# Shaping a minibinder against a lipoyl-binding domain

Let's begin with a tryptophan, the only one in our target, whose broad ring sits in a loop at the binding site. The target is a lipoyl-binding domain-containing protein from Bacillus taeanensis, possibly just one domain of it.

Here is its sequence: MKQVIEALYSPCHGKVEEVYVKLGAYVYEWEKLFVIRTTEQIEEVSIGISGKISKLNIQKGDIVNPDMILAELEDDFVISGSD

And here is our starting minibinder, 94 residues long: DEEDEELTEEEQKFIEELRNIVAKEVKEGEEIADSDASKATLIMALIKLITLMKMLRRIVQIFMVKGKKALVKRLKRFLKMLKKVARRILRKLQ

In silico complex, binder last:
Amino acid sequence: MKQVIEALYSPCHGKVEEVYVKLGAYVYEWEKLFVIRTTEQIEEVSIGISGKISKLNIQKGDIVNPDMILAELEDDFVISGSD
Amino acid sequence: DEEDEELTEEEQKFIEELRNIVAKEVKEGEEIADSDASKATLIMALIKLITLMKMLRRIVQIFMVKGKKALVKRLKRFLKMLKKVARRILRKLQ
Repeated sequence: MKQVIEALYSPCHGKVEEVYVKLGAYVYEWEKLFVIRTTEQIEEVSIGISGKISKLNIQKGDIVNPDMILAELEDDFVISGSD
Repeated sequence: DEEDEELTEEEQKFIEELRNIVAKEVKEGEEIADSDASKATLIMALIKLITLMKMLRRIVQIFMVKGKKALVKRLKRFLKMLKKVARRILRKLQ
């Protein structure tokens, strides 16, 4: 079975204020990856998998909405929090 | 801190319905993982679990933005249950 790729969509409309990861970086489950500023507040964006960032579609200053894929990750199926 | 936020009646109903779905998928996945299932059957089972996990992760993300901490906590437990079964099936495919 080939790599399982998970697409990370934006949770809201807003402007990318911070990007904490780079293409190829390894990330942990629920780690803060991006910060998006909305009209009312700042939203921290994370995803519930660990693995490698295989695609990164945004940078600081970009305008995003819930239809947009911000990044793609290779899911390594590691179970966290157990641990 | 608000560790034991109560769920609304609507949220409780949503969680119970989702729990039943997750329990069914976990049971089915475990049965397949413990069987002499074909490679094709294992792949199909894995795809079902991955699809459900992707849907749940999106839902968690949305509720995190809405500040629904108690709901998020319970949804994360469902994700962990599903991931354990998916991992068992994936190991059989390797």

The binder meets the target with its second and third helices, both of which touch that tryptophan, Trp30. A script picks the changes, and we compare each mutant with the parent sequence, meaning the best design so far. Every structure and every effect on binding comes from computation, and none from experiment.

## 1. p.Met64Lys

In the prediction, p.Met64Lys seems to leave affinity intact. Met64, on helix 2, only grazes the target's Trp30 and Ser46, whereas lysine hydrogen-bonds to that serine and to the backbone of target Glu44. Why no gain? Perhaps the new bonds merely replace bonds to water. We keep the starting design.

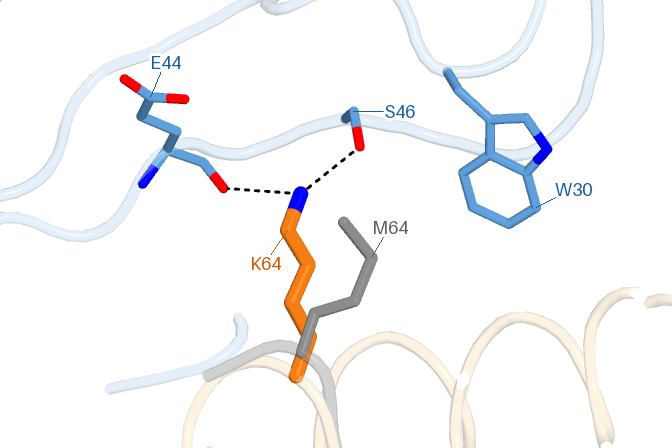
Here is p.Met64Lys, with the old side chain gray, the new one orange, and target Trp30, Glu44 and Ser46 blue. These views use one predicted model apiece and draw its polar contacts as dashes; the text follows the consensus of the predictions, so the two can differ.

## 2. p.Ile50Leu + p.Lys83Arg + p.Arg87Lys

Applied to the parent sequence, p.Ile50Leu + p.Lys83Arg + p.Arg87Lys is predicted to be binding-neutral. On helix 2, leucine rests against target Val4 and Phe77, as isoleucine does. On helix 3, Arg83 trades a salt bridge to target Glu29 for bridges to Asp75 and Asp76, while Lys87 keeps the bond to the backbone of target Phe77. Elsewhere, binder Lys54 lets go of target Ile5 and Glu6. Gains and losses may cancel, and nothing is carried forward.

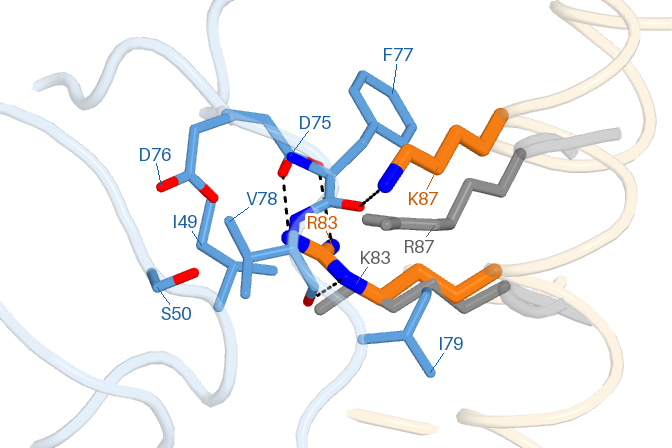
We see p.Lys83Arg + p.Arg87Lys beside target Ile49, Asp75, Asp76, Phe77 and Ile79.

## 3. p.Ala86Phe

Predicted binding with p.Ala86Phe worsens. Either side chain on helix 3 touches target Phe77, so the ring finds no new partner. Meanwhile, binder Leu90 loses Phe77, and binder Lys54 loses its bond to the target backbone. The extra bulk may crowd its neighbors, and alanine stays.

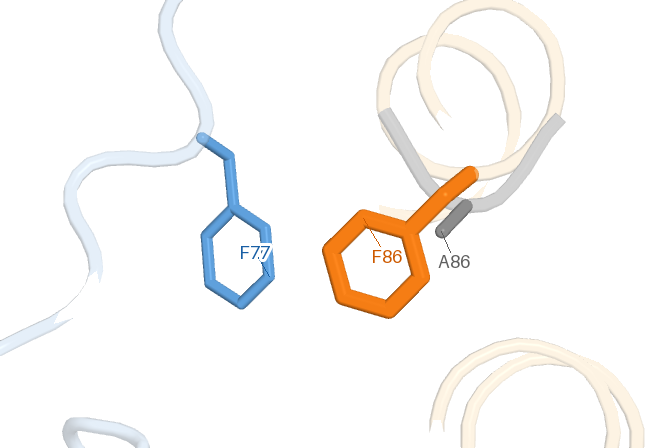
This is p.Ala86Phe next to target Phe77.

## 4. p.Met53Phe + p.Arg57Met + p.Val65Tyr

For this binder, p.Met53Phe + p.Arg57Met + p.Val65Tyr helps predicted binding. Follow helix 2 with me. Met53 hardly reaches the target, but Phe53 settles against its Ile49. Met57 gives up arginine's salt bridges to target Glu6 and Asp75 and lies across Trp30, Ile47 and Gly48. Tyr65 keeps valine's contacts with target Pro11 and Glu43, adds Cys12 and Gln41, and forms a backbone hydrogen bond with the latter.

Broader nonpolar contact plausibly outweighs the lost charge pairs, though we cannot credit any single change. All three enter the parent sequence.

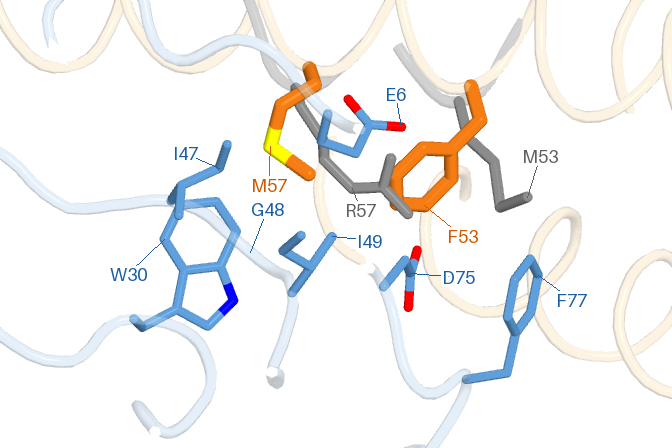
Here p.Arg57Met + p.Met53Phe appears among target Glu6, Trp30, Ile47, Gly48 and Ile49.

## 5. p.Ile43Val + p.Leu46Gln + p.Arg87Met

The combination p.Ile43Val + p.Leu46Gln + p.Arg87Met seems to diminish predicted affinity sharply. On helix 2, Val43 loses a faint contact with target Met1, and Gln46 sets a polar group against that greasy residue. On helix 3, Met87 still lies against target Phe77 and Ile79 but lacks arginine's hydrogen bond to the Phe77 backbone. Any of these could contribute, and we keep none.

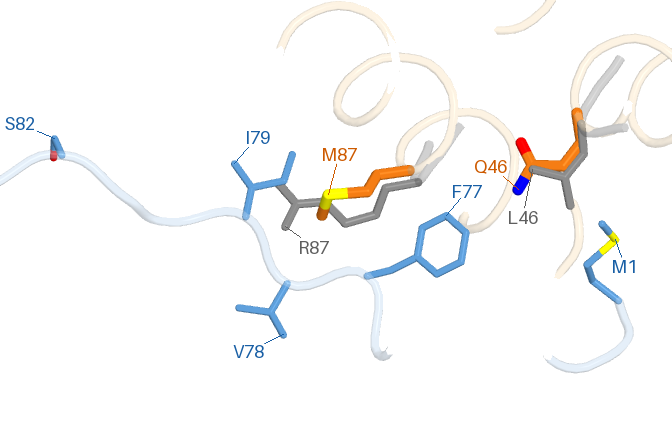
We see p.Arg87Met + p.Leu46Gln with target Met1, Phe77 and Ile79.

## 6. p.Tyr65Met

Applied to the parent sequence, p.Tyr65Met strongly disfavors modelled binding. Methionine retains only target Pro11, giving up Cys12, Gln41 and Glu43 along with the backbone hydrogen bond. Because this change comes alone, we learn that the tyrosine matters, probably because its broad ring spans a patch that a thin, flexible chain cannot. Tyr65 stays.

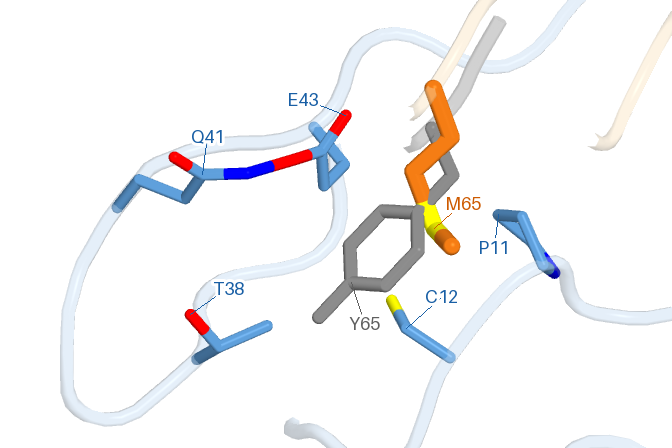
This is p.Tyr65Met amid target Pro11, Cys12, Thr38, Gln41 and Glu43.

## 7. p.Phe53Gly

Computed binding with p.Phe53Gly worsens greatly. Glycine has no side chain to offer target Ile49, and farther along helix 2, Tyr65 loses its hold on target Gln41. Glycine also tends to loosen helices, which might explain that distant effect. We keep Phe53.

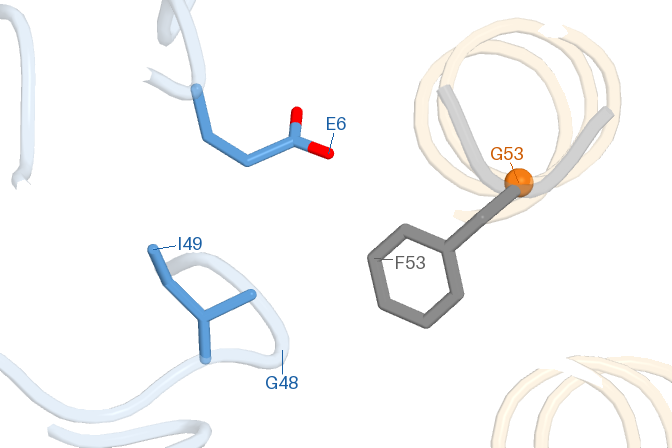
Here is p.Phe53Gly near target Glu6, Gly48 and Ile49.

## 8. p.Ile50Glu

For this binder, p.Ile50Glu is predicted to hinder binding severely. Isoleucine on helix 2 sits against target Val4, while glutamate only brushes Val4 and Phe77. Binder Tyr65 again loses target Gln41. A carboxylate is costly to pull out of water, and this nonpolar patch presumably offers little in return. Ile50 remains.

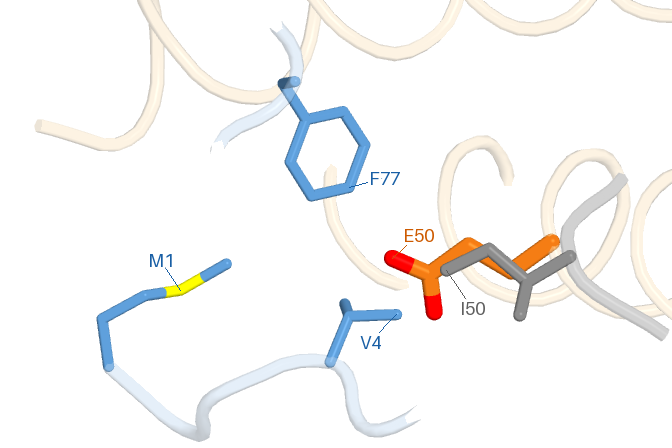
We see p.Ile50Glu beside target Met1, Val4 and Phe77.

## 9. p.Lys76Tyr

The change p.Lys76Tyr seems to diminish computed affinity greatly. Lys76, on helix 3, leans on target Trp30, and lysine's long, positively tipped chain generally suits an aromatic face. With tyrosine, the binder cannot be placed reliably, so we have no new contacts to explain the drop. The parent sequence stands.

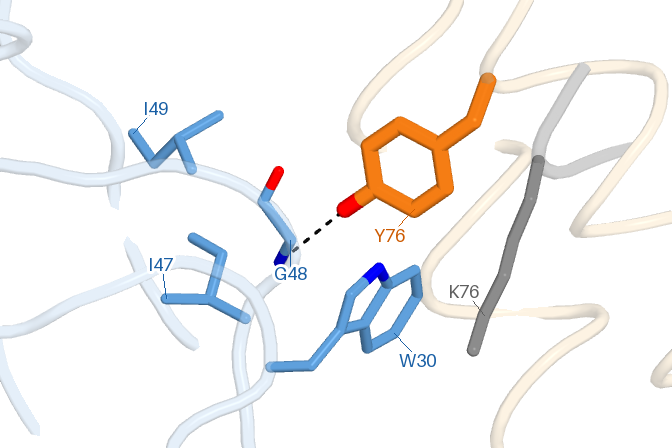
This is p.Lys76Tyr with target Trp30, Ile47, Gly48 and Ile49.

## 10. p.Phe53Met + p.Lys54Arg + p.Arg87Lys

Applied to the parent sequence, p.Phe53Met + p.Lys54Arg + p.Arg87Lys strongly disfavors predicted binding. Arg54, on helix 2, adds a salt bridge to target Glu6, and Lys87 preserves its position's contacts. But Met53 loses target Ile49, and binder Met57 shifts from target Trp30 and Ile47 toward Glu6 and Ile49. Given the glycine result, the missing ring is our likeliest suspect, although this mutant cannot prove it. We set the combination aside.

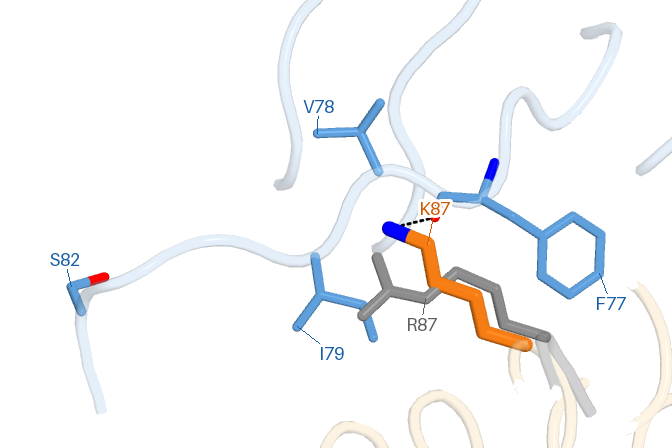
Here p.Arg87Lys appears with target Phe77, Val78, Ile79 and Ser82.

## 11. p.Met64Tyr + p.Lys76Trp

Modelled binding with p.Met64Tyr + p.Lys76Trp worsens sharply. In the parent sequence, both flexible side chains touch target Trp30, one from each helix. Bulky rings may not fit there, but the mutant's placement is too uncertain to tell. Neither change survives.

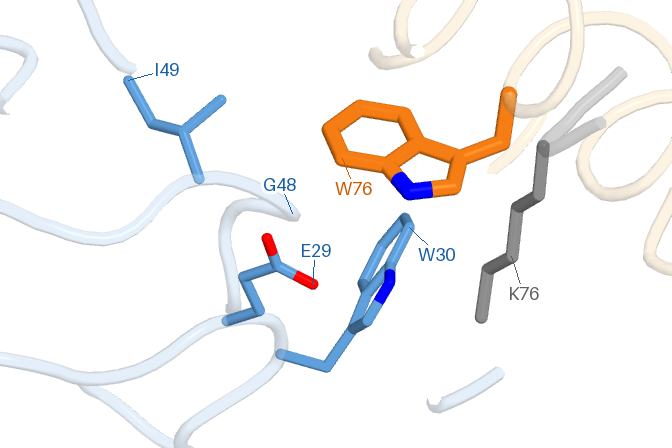
We see p.Lys76Trp near target Glu29, Trp30, Gly48 and Ile49.

## 12. p.Lys83Arg + p.Leu90Phe

For this binder, p.Lys83Arg + p.Leu90Phe helps computed binding. Both sit on helix 3. Arg83 keeps lysine's salt bridge to target Asp75 and adds one to Asp76, contact with Ile49 and a hydrogen bond to the Val78 backbone. Arginine's wide, flat tip is well suited to engaging several oxygens at once.

Phe90 extends beyond leucine's partner, target Phe77, to Lys2 and Val4, and binder Gln94 now bonds to the backbone of target Met1. We cannot divide the credit, and both changes join the parent sequence.

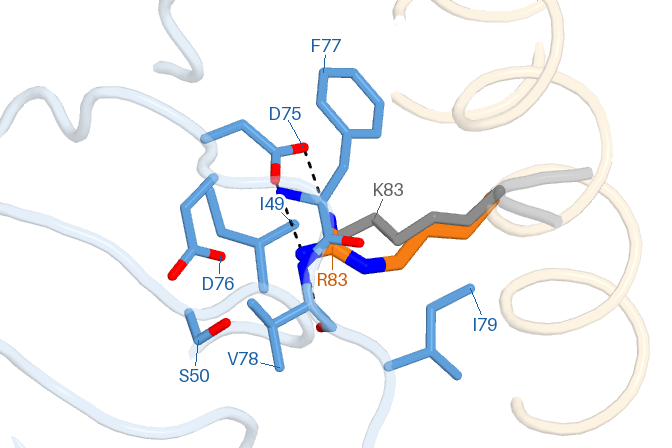
This is p.Lys83Arg among target Ile49, Asp75, Asp76, Phe77, Val78 and Ile79.

## 13. p.Lys76Thr + p.Phe90Leu

The pair p.Lys76Thr + p.Phe90Leu seems to diminish modelled affinity drastically. It shortens the side chain that meets target Trp30 and removes the ring that reaches target Lys2 and Val4. Either loss could matter, but no dependable complex emerges for us to inspect. The parent sequence is unchanged.

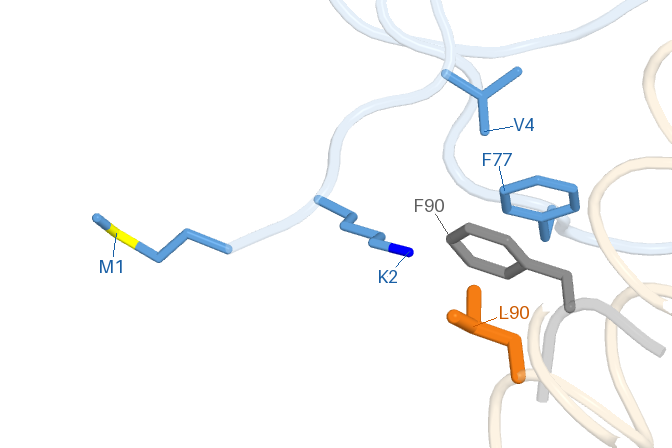
Here is p.Phe90Leu beside target Met1, Lys2, Val4 and Phe77.

## 14. p.Arg58His + p.Tyr65Ser + p.Arg83Ile

Applied to the parent sequence, p.Arg58His + p.Tyr65Ser + p.Arg83Ile is expected to disfavor binding heavily. Consider what is being replaced. Arg58, on helix 2, bonds to the target backbone at Ser10 and Pro66, Tyr65 covers the patch around target Gln41, and Arg83 pairs with the target's aspartates. Shorter residues probably cannot do those jobs, though this mutant's position on the target is unresolved. We keep all three originals.

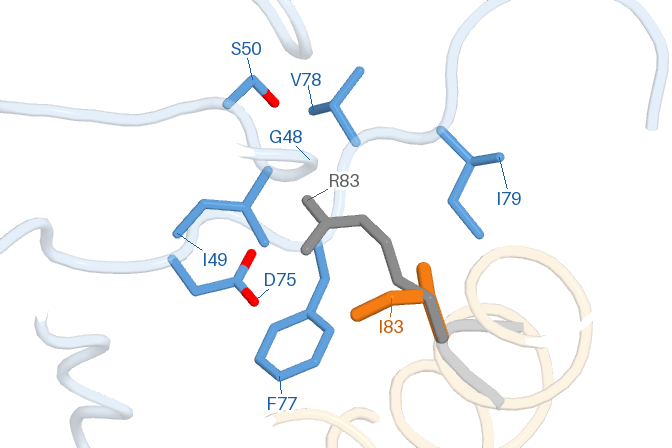
We see p.Arg83Ile near target Ile49, Asp75, Phe77 and Ile79, with the mutant laid onto the parent's pose.

## 15. p.Lys54Met + p.Leu79Trp + p.Phe90Asp

Predicted binding with p.Lys54Met + p.Leu79Trp + p.Phe90Asp worsens greatly. Met54 still touches target Glu6 and adds Ile49, but offers the glutamate no positive charge. Trp79, on helix 3, leaves target Trp30 for Glu29 and Gly48. Asp90 loses target Lys2 and Val4 and puts a charge against Phe77. Binder Arg83 also loses target Ile49 and its bridge to Asp76. Several mismatches may add up here, and none of the changes is kept.

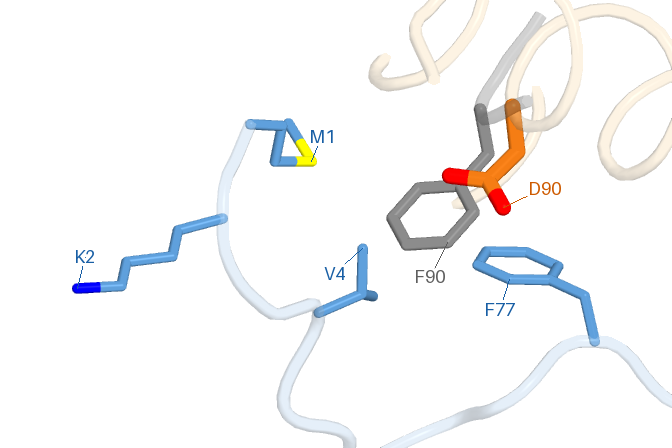
This is p.Phe90Asp with target Met1, Lys2, Val4 and Phe77.

## 16. p.Lys76Pro + p.Leu79Tyr + p.Lys80Leu

For this binder, p.Lys76Pro + p.Leu79Tyr + p.Lys80Leu severely hinders modelled binding. In the parent sequence, Lys76 and Leu79 rest on target Trp30, while Lys80 touches target Ile79 and bonds to the Ser80 backbone. Proline may distort helix 3, and leucine's side chain cannot donate a hydrogen bond, but without a trustworthy complex the cause stays open. The parent sequence stands.

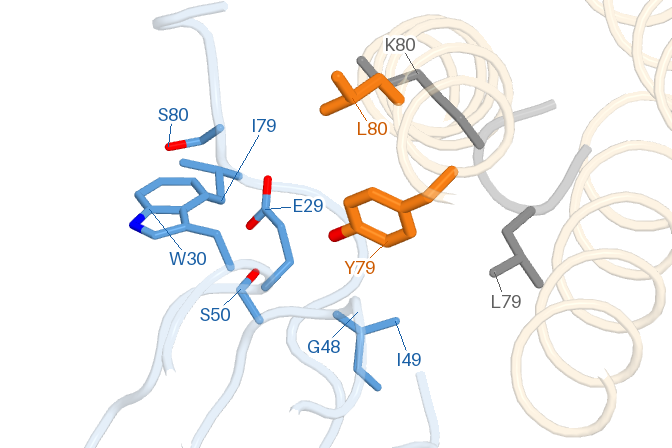
Here p.Leu79Tyr + p.Lys80Leu appears with target Glu29, Trp30, Ile79 and Ser80.

## 17. p.Lys54Arg

On its own, p.Lys54Arg seems to enhance predicted affinity. Lysine simply lies against target Glu6. Arginine keeps that contact, forms a salt bridge with the glutamate and bonds to the backbone of target Ile5, probably thanks to its longer reach. Binder Gln61 also moves its hydrogen bond from the backbone of target Ser46 to that of Tyr9.

Remember this change from mutant 10? A losing combination can contain a useful substitution. This time we carry it forward.

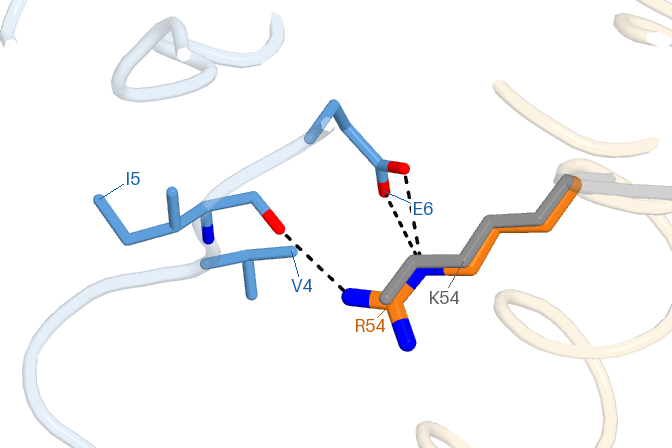
We see p.Lys54Arg beside target Val4, Ile5 and Glu6.

## What this target wants

Our best design carries p.Met53Phe + p.Lys54Arg + p.Arg57Met + p.Val65Tyr + p.Lys83Arg + p.Leu90Phe. Its predicted binding is far better than that of the starting design, and its interface is modelled with confidence.

Here is its sequence: DEEDEELTEEEQKFIEELRNIVAKEVKEGEEIADSDASKATLIMALIKLITLFRMLMRIVQIFMYKGKKALVKRLKRFLKMLRKVARRIFRKLQ

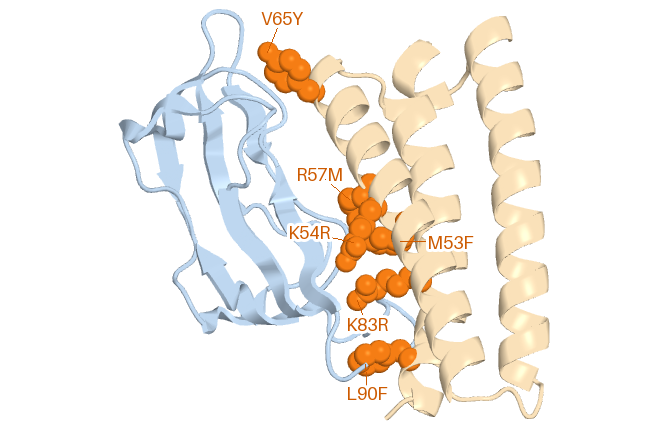
The whole complex shows the target in pale blue and the binder in pale orange, with side chains that differ from the start as orange spheres.

So what should you take home? On helix 2, the predictions favor phenylalanine at 53 against target Ile49, tyrosine at 65 around target Gln41, a nonpolar residue at 50 against target Val4, and arginine at 54 opposite target Glu6. Single changes support each of these. Methionine at 57 and arginine at 58 also appear well placed, but are tested only in combinations.

On helix 3, the predictions favor arginine at 83 for target Asp75 and Asp76, together with phenylalanine at 90 for target Val4 and Phe77. And back at the target's Trp30, they favor keeping binder Lys76 and Leu79. Every mutant that replaces either fares far worse, although only position 76 is tested alone.

The same predictions argue against acidic side chains facing the target's Val4 and Phe77, a bulky ring at binder position 86, removing the rings at 53 and 65, and crowding the target's tryptophan with new aromatics.